# Nanobody design against a DUF4219 domain-containing protein

The target is a DUF4219 domain-containing protein from Austropuccinia psidii MF-1.

Target sequence: MPEKPLLNNTSHIPILDGHNYTLWSIMMDVELSARGLREFCHSDTPLSSDPSKLIEWNQDNIEVVQLILSRLHQEIIISIVDRLTVKSAKALWAKITIKFAFQTVTNRGRTWVHW

Starting nanobody, numbered sequentially along the chain: QVQLQESGGGLVQAGGSLRLSCAASGTIGRILYEGWYRQAPGKEREFVAAILIGGIILYADSVKGRFTISRDNAKNTVYLQMNSLKPEDTAVYYCAVRSVDLATGDLDEYWGQGTQVTVSS

Structure prediction before any mutation:
């Protein structure tokens, strides 16, 4: 496989700006799925004593955090990033979901938003 | 051990410029965040500017358009170019690095000792 990072080619994903969460979340989910990285948004660190597996997992987890952050507006990054979300794709995804998926617009019965 | 060395502080007239440097040495894990904070006497430390993983750059509203953060990868040094300085920019400026140990997942946080910036009217 090429040495170039796959995470640098994300310009097709819109930048989250507080008004486009549904589109952003669908496009990001599709991109992560295509890269085989979707699970990091929903899974904790695996229980393993194998250091090489933990290193690979942590590398992939951080790459997902980088990908997600690259498609957020600066004002949102400032409000979302903390000690946990900067290092955890699961925590970052959850905090974005809580902040944007349940706003008034989301609660007005958008039928294509999955629960 | 990771050591952060700030330099470039000093006394400057309002409207002037200074360039702060933060040189990092030692073994650092995966860098997630490199940034600048400042603390004026009697106030809490506040965020100024940062470079996050992927090259994402953030600024506090109070410094946008006047300050520029940048990185020289060859020197492993982060810079803060401060233009159009105001008396309210007077503070001790600290650089900070946050990294993750890939083998353990532990978050590490390093701070420099700080450099004084004084802007006179």
């Amino acid at each position: 496989m090429p040495e170039k990072p796959l995470l640098n080619n994300t310009s097709h994903i819109p930048i989250l700006d507080g008004h486009n969460y549904t589109l952003w979340s669908i496009m990001m989910d599709v991109e992560l799925s295509a890269r085989g990285l979707r699970e990091f948004c929903h899974s904790d660190t695996p229980l393993s004593s194998d250091p090489s597996k933990l290193i690979e997992w942590n590398q992939d987890n951080i790459e997902v955090v980088q990908l997600i952050l690259s498609r957020l507006h600066q004002e949102i990054i400032i409000s979302i990033v903390d000690r946990l979300t900067v290092k955890s794709a699961k925590a970052l995804w959850a905090k974005i979901t809580i902040k944007f998926a349940f706003q008034t617009v989301t609660n007005r019965g958008r039928t294509w938003v999955h629960w | 051990q990771v050591q952060l060395q700030e330099s470039g502080g000093g006394l400057v007239q309002a409207g002037g410029s200074l360039r702060l440097s933060c040189a990092a040495s030692g073994t650092i894990g995966r860098i997630l965040y490199e940034g600048w904070y400042r603390q004026a006497p009697g106030k809490e430390r506040e965020f100024v500017a940062a470079i996050l993983i992927g090259g994402i750059i953030l600024y506090a509203d109070s410094v946008k358009g006047r300050f520029t953060i940048s990185r020289d990868n060859a020197k492993n040094t982060v810079y803060l170019q401060m233009n159009s300085l105001k008396p309210e920019d007077t503070a001790v400026y600290y650089c900070a690095v946050r990294s993750v140990d890939l083998a353990t997942g532990d978050l590490d946080e390093y701070w420099g000792q700080g450099t004084q910036v004084t802007v006179s009217s």

All structures and binding outcomes here were predicted by computer, and none was measured.

## CDR2 and the target surface around Ile77

Changing leucine 58 to glutamate in the nanobody's CDR2 decreased predicted affinity. Leu58 had rested against the target's Gln74, Ile77 and Ile78, whereas the mutant could not be docked with confidence. A charge probably suited this largely greasy patch poorly.

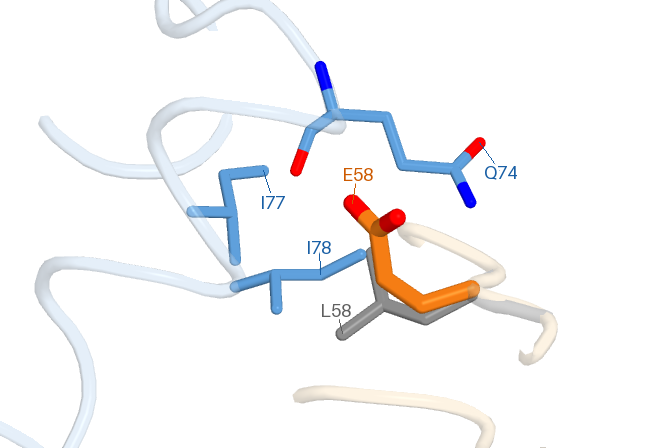
Leucine 58 to glutamate, overlaid on the earlier pose near Gln74, Ile77 and Ile78, with the old side chain gray, the new one orange and target residues blue. These views use one predicted model apiece and draw its polar contacts as dashes; the text goes by what most predictions agree on, which may be fewer bonds.

Predicted affinity also decreased with leucine 58 to isoleucine, and no reliable pose emerged. Isoleucine is just as hydrophobic but branches closer to the backbone, so shape seemed to matter too.

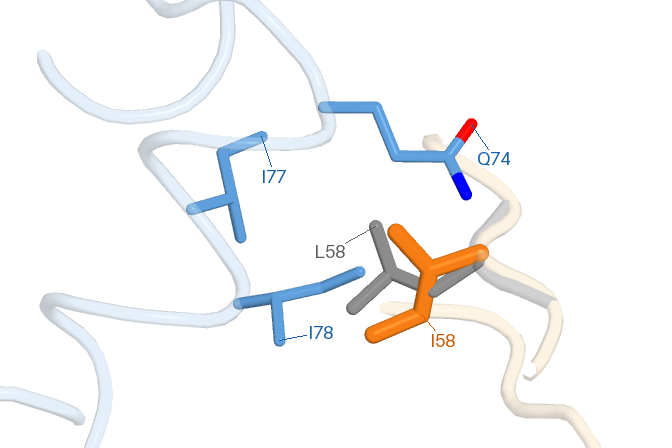
Leucine 58 to isoleucine, superimposed on the earlier pose beside Gln74, Ile77 and Ile78.

Pairing arginine 30 to glutamate in CDR1 with leucine 58 to threonine decreased predicted affinity. The placement was again uncertain. Arg30 had touched the target's Ile62 and formed a salt bridge with its Glu63, which glutamate would be expected to repel. Threonine offered less hydrophobic surface than leucine, so either change could have been responsible.

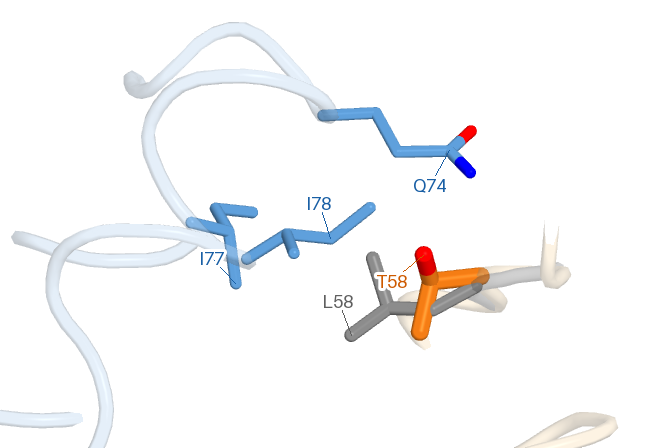
Leucine 58 to threonine, overlaid on the earlier pose with Gln74, Ile77 and Ile78.

With leucine 58 to phenylalanine, predicted affinity decreased and the pose remained unresolved. Since charged, differently branched and aromatic replacements had all fallen short, the patch apparently favored leucine's particular fit. The starting design stayed the baseline.

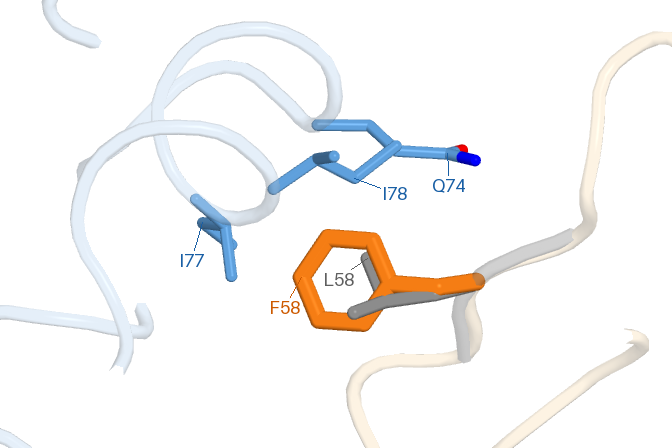
Leucine 58 to phenylalanine, placed on the earlier pose near Gln74, Ile77 and Ile78.

## CDR3 and the target's Pro51 to Ile62 stretch, Arg83 and Lys87

Changing alanine 103 to leucine in CDR3 increased predicted affinity. Alanine had reached only the target's Ile55, while leucine also met Pro51 and Leu54, plausibly covering more of that helix's nonpolar face. This mutant became the baseline.

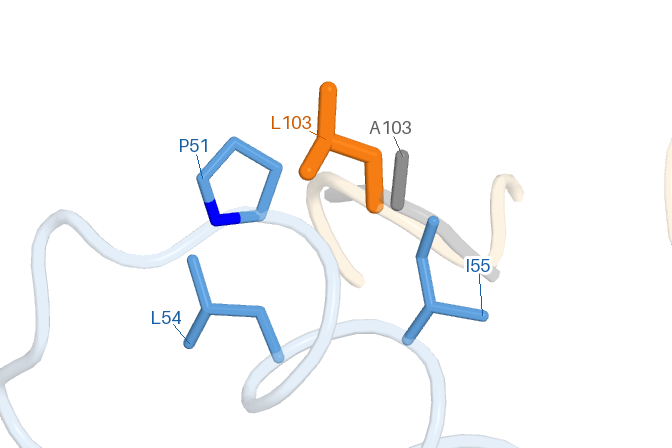
Alanine 103 to leucine, with the target's Pro51, Leu54 and Ile55.

Valine 100 to tyrosine, also in CDR3, produced a large increase in predicted affinity. Valine had contacted only the target's Ile62. Tyrosine kept that contact, lay against Asn58 and Lys87, and hydrogen-bonded to Asn58. A broad ring with a polar tip seemed well matched to these mixed surroundings, and the change was carried forward.

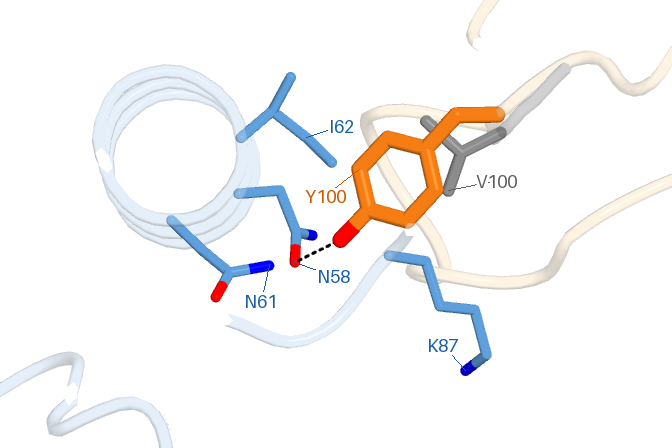
Valine 100 to tyrosine, among the target's Asn58, Asn61, Ile62 and Lys87.

Predicted affinity decreased when CDR3's glutamate 109 was changed to arginine. Neither residue held a steady target contact in this comparison, so direct contacts did not explain it. Glu109 had paired with the target's Arg83 in the starting design, however, and a positive charge nearby may have been unfavorable.

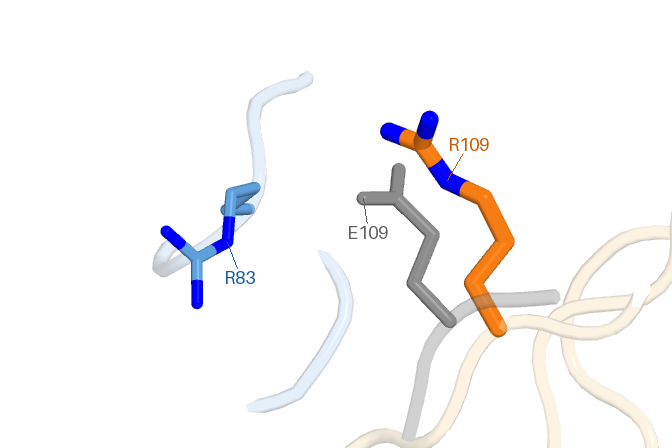
Glutamate 109 to arginine, shown with the target's Arg83.

Together, leucine 102 to tyrosine and leucine 103 to valine in CDR3 sharply decreased predicted affinity. Tyr102 preserved the backbone hydrogen bond to the target's Asn58 and the contacts with Asn58 and Gln59, but lost Ile55. Val103 retained Ile55 while giving up Pro51 and Leu54. Thinner coverage of this helix was a likely cause, though the changes were not tested separately.

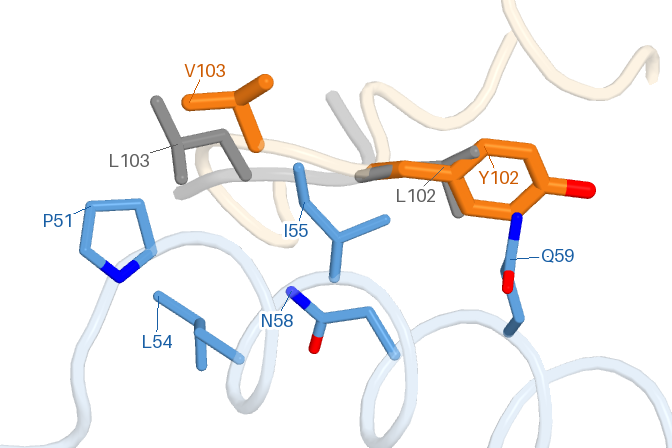
Leucine 102 to tyrosine and leucine 103 to valine, beside Pro51, Leu54, Ile55, Asn58 and Gln59.

Changing arginine 98 to tryptophan in CDR3 increased predicted affinity. Arginine had no lasting partner on the target, whereas tryptophan settled against Asp82, Arg83 and Val86. The nanobody's Ile53 also picked up the target's Val65. The indole probably supplied useful packing surface while removing a positive charge near Arg83. This became the new baseline.

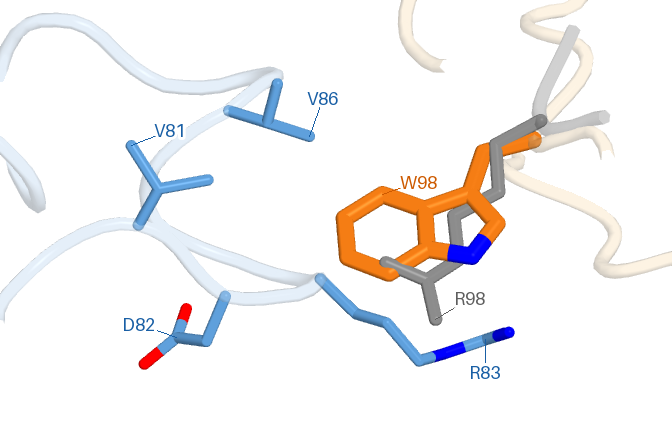
Arginine 98 to tryptophan, with the target's Val81, Asp82, Arg83 and Val86.

A mutant combining glycine 54 to glutamine in CDR2 with glutamate 109 to aspartate showed decreased predicted affinity. Glycine had only grazed the target's Gln66, while glutamine leaned on it and formed a hydrogen bond. Asp109 touched Arg83 and kept the salt bridge that Glu109 made in this baseline. However, the nanobody's Ile53 lost Val65. Replacing a flexible glycine may have strained CDR2, but neither change was isolated.

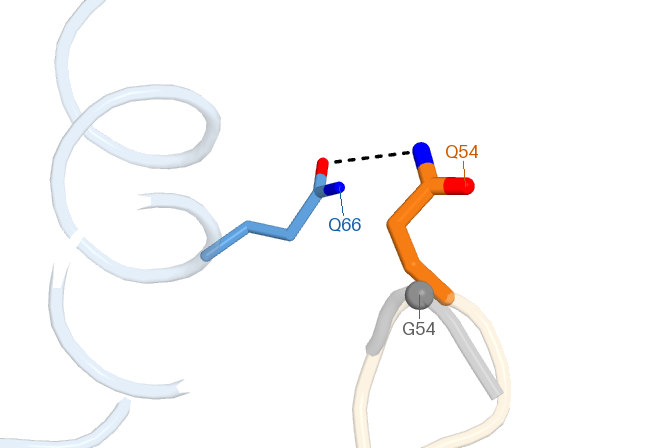
Glycine 54 to glutamine, next to the target's Gln66.

Reverting leucine 103 to alanine left predicted affinity essentially unchanged. Contacts with the target's Pro51 and Leu54 disappeared, and the one with Ile55 remained. Leucine's earlier advantage perhaps mattered less once Tyr100 and Trp98 were present. The baseline kept Leu103.

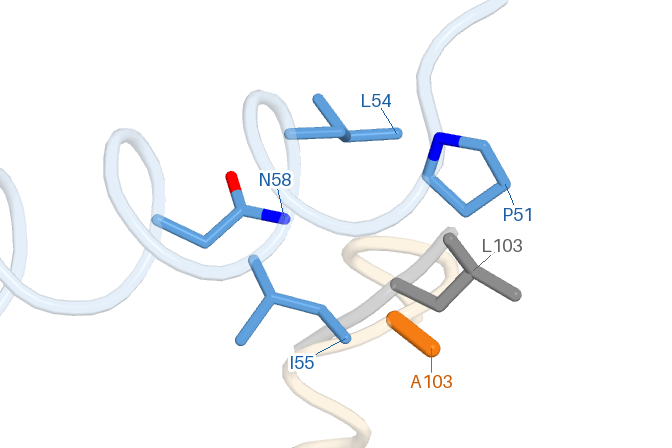
Leucine 103 to alanine, near Pro51, Leu54, Ile55 and Asn58.

Leucine 107 to proline in CDR3 brought a large decrease in predicted affinity. Leucine had lain against the target's Arg83, but proline touched Lys87 instead. The nanobody's Gly105 lost its backbone hydrogen bond to Lys87, although Tyr100 gained a hydrogen bond to Asn61. Losing leucine's side chain may have shifted the loop, with proline's rigidity possibly adding to the cost.

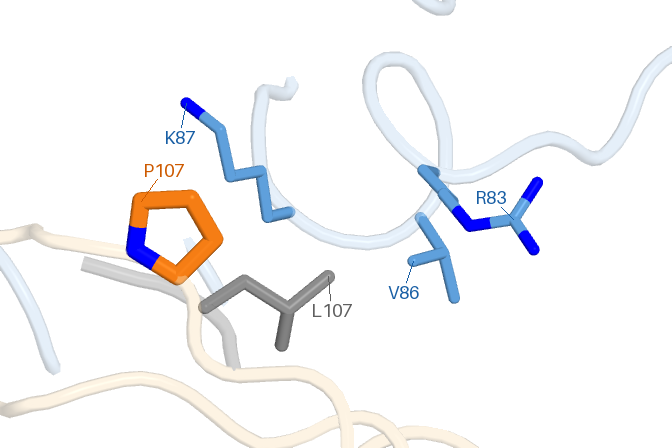
Leucine 107 to proline, with the target's Arg83, Val86 and Lys87.

## The surface around the target's Ile62, Gln66, Val81 and Val86

Predicted affinity increased when isoleucine 53 to phenylalanine was combined with glycine 55 to threonine in CDR2. Ile53 had contacted the target's Val65 and Gln66, and phenylalanine extended this to Ile62, Leu69 and Val86. Thr55 hydrogen-bonded to Gln66, where glycine had made no stable contact.

Elsewhere, the nanobody's Arg30 gained a contact with Ile62, while its Leu32 lost Lys87 and its Leu103 lost Leu54. Fuller hydrophobic packing and the new hydrogen bond could each have helped, and both changes entered the baseline.

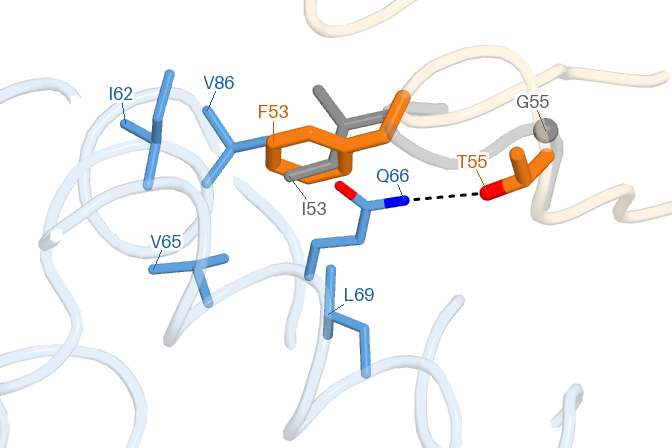
Isoleucine 53 to phenylalanine and glycine 55 to threonine, with Ile62, Val65, Gln66, Leu69 and Val86.

Combining phenylalanine 53 to tryptophan with leucine 107 to alanine greatly decreased predicted affinity. Trp53 kept the target's Ile62, Val65 and Gln66 but missed Leu69 and Val86, and Ala107 touched Lys87 instead of Arg83. The nanobody's Leu32 lost Ile62, and the hydrogen bonds from Thr55 to Gln66 and Gly105 to Lys87 disappeared.

The ring may have been too bulky. Still, the Gly105 bond had now vanished with both replacements of Leu107, so that change was an equally plausible cause.

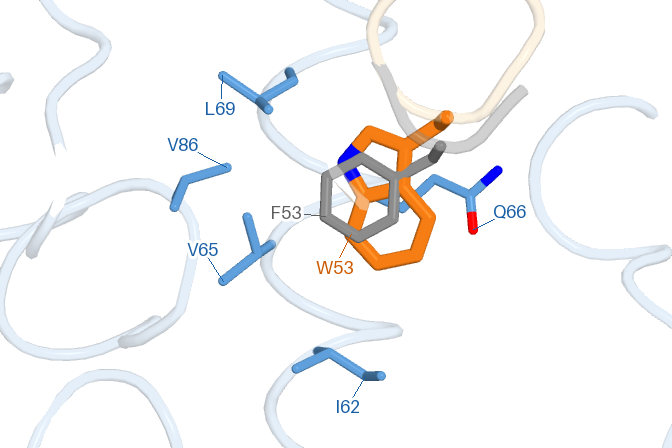
Phenylalanine 53 to tryptophan, beside Ile62, Val65, Gln66, Leu69 and Val86.

Changing phenylalanine 53 to leucine along with tyrosine 100 to valine decreased predicted affinity. Leu53 reached only the target's Val65 and Gln66, while Val100 merely brushed Ile62 and Lys87 and no longer engaged Asn58. The nanobody's Arg30 also lost a hydrogen bond to Gln59. New contacts from its Leu32 and Leu107 to Lys87, and from Leu103 to Leu54, apparently could not make up for removing both rings.

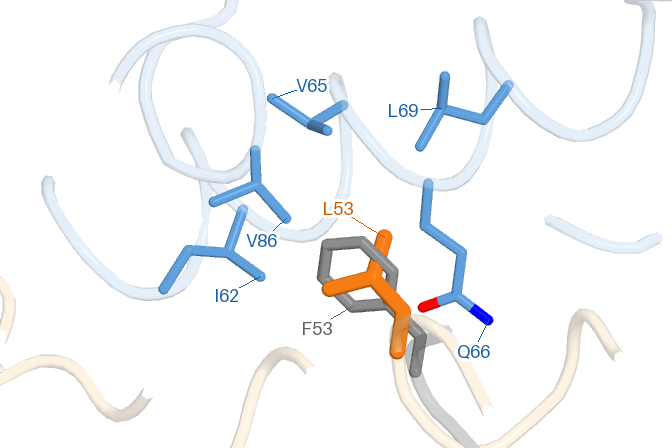
Phenylalanine 53 to leucine, with Ile62, Val65, Gln66, Leu69 and Val86.

Tyrosine 100 to tryptophan, made alone, also decreased predicted affinity. The indole still met the target's Asn58, Ile62 and Lys87, but tyrosine's hydrogen bond to Asn58 was gone. The nanobody's Arg30 lost Gln59 and Ile62, and Thr55 lost its bond to Gln66. In exchange, Leu103 gained a backbone hydrogen bond to Asn58, and Leu107 reached Val86 and Lys87. Tyrosine's size and hydroxyl thus seemed to matter beyond simply being aromatic.

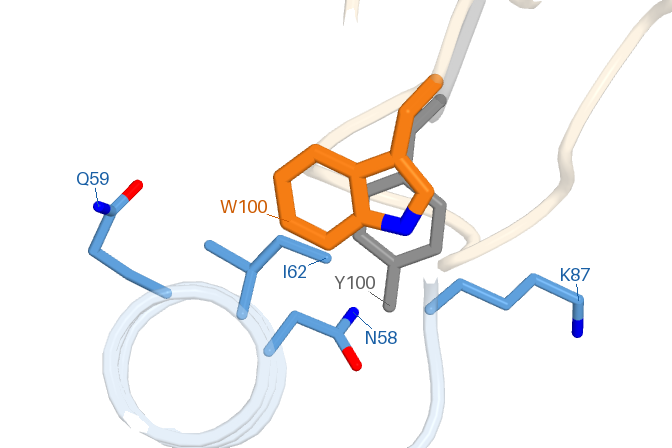
Tyrosine 100 to tryptophan, among Asn58, Gln59, Ile62 and Lys87.

Predicted affinity decreased steeply with leucine 52 to glutamine in CDR2. Leucine had nestled against the target's Val81, and the mutant gave no trustworthy pose. A polar amide was probably costly in this hydrophobic spot, where it would give up water with little in return.

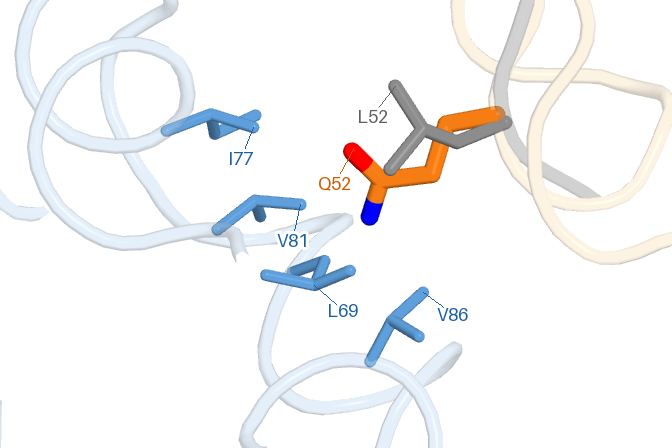
Leucine 52 to glutamine, overlaid on the earlier pose with Leu69, Ile77, Val81 and Val86.

Leucine 32 to tryptophan in CDR1 caused a large decrease in predicted affinity. Tryptophan kept leucine's contacts with the target's Ile62 and Val86 and added a hydrogen bond to Val86's backbone. In CDR3, Tyr100 gained a hydrogen bond to Asn61, and Leu103 touched Leu54 and bonded through its backbone to Asn58.

CDR2, however, came loose: Leu52 lost Val81, Phe53 lost Val86, and Thr55 lost its bond to Gln66. The bulky ring likely crowded out packing that was worth more than the added hydrogen bonds.

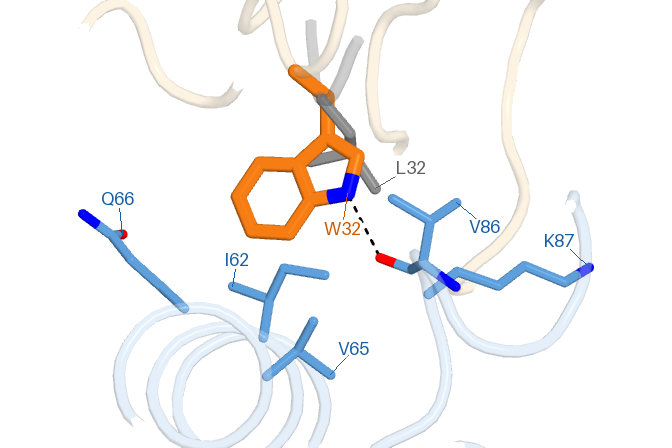
Leucine 32 to tryptophan, with Ile62, Val65, Gln66, Val86 and Lys87.

## CDR3 beside the target's Arg83

Changing glutamate 109 to isoleucine made no appreciable difference to predicted affinity. The salt bridge to the target's Arg83 gave way to nonpolar contact with the same residue, suggesting that the charge pair was replaceable. The baseline retained Glu109.

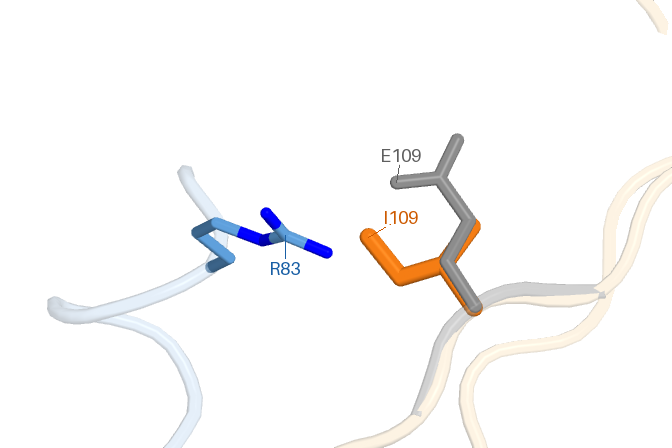
Glutamate 109 to isoleucine, beside the target's Arg83.

## The whole interface

The best design carried Phe53, Thr55, Trp98, Tyr100 and Leu103. Its interface was modelled with confidence, and its predicted affinity was far higher than that of the starting nanobody.

Final sequence: QVQLQESGGGLVQAGGSLRLSCAASGTIGRILYEGWYRQAPGKEREFVAAILFGTIILYADSVKGRFTISRDNAKNTVYLQMNSLKPEDTAVYYCAVWSYDLLTGDLDEYWGQGTQVTVSS

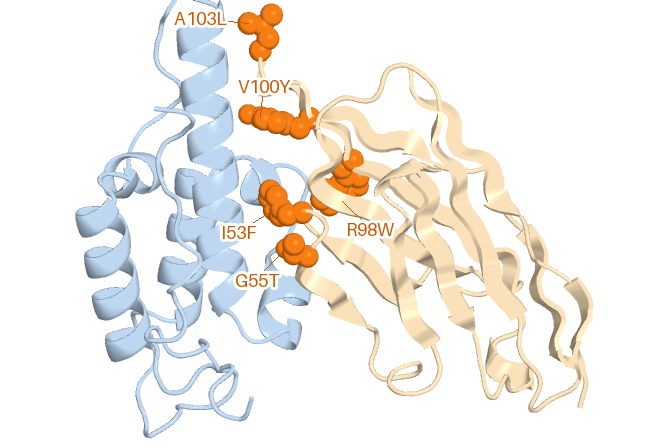
The final complex, with the target pale blue, the nanobody pale orange and side chains that differ from the start as orange spheres.

The predictions favored closely fitted hydrophobic side chains, with leucines at nanobody position 58 against the target's Ile77 and Ile78, at 52 against Val81, and at 32 against Ile62 and Val86. Phe53 spanned the surface from Ile62 to Leu69 and Val86, and was favored together with Thr55, which bonded to Gln66.

In CDR3, the models preferred tyrosine at 100 for its packing and hydrogen bond to Asn58, and tryptophan at 98 against Asp82, Arg83 and Val86. They also supported keeping Leu102 along the Ile55 helix and Leu107 beside Arg83, with Gly105's backbone bonded to Lys87. Position 103 ultimately tolerated alanine or leucine, and 109 tolerated glutamate or isoleucine.

The predictions argued against polar residues at 52 or 58, reshaping Leu58, tryptophan at 32 or 100, proline at 107 and arginine at 109. An extra hydrogen bond was not enough to raise predicted affinity when neighboring packing was lost.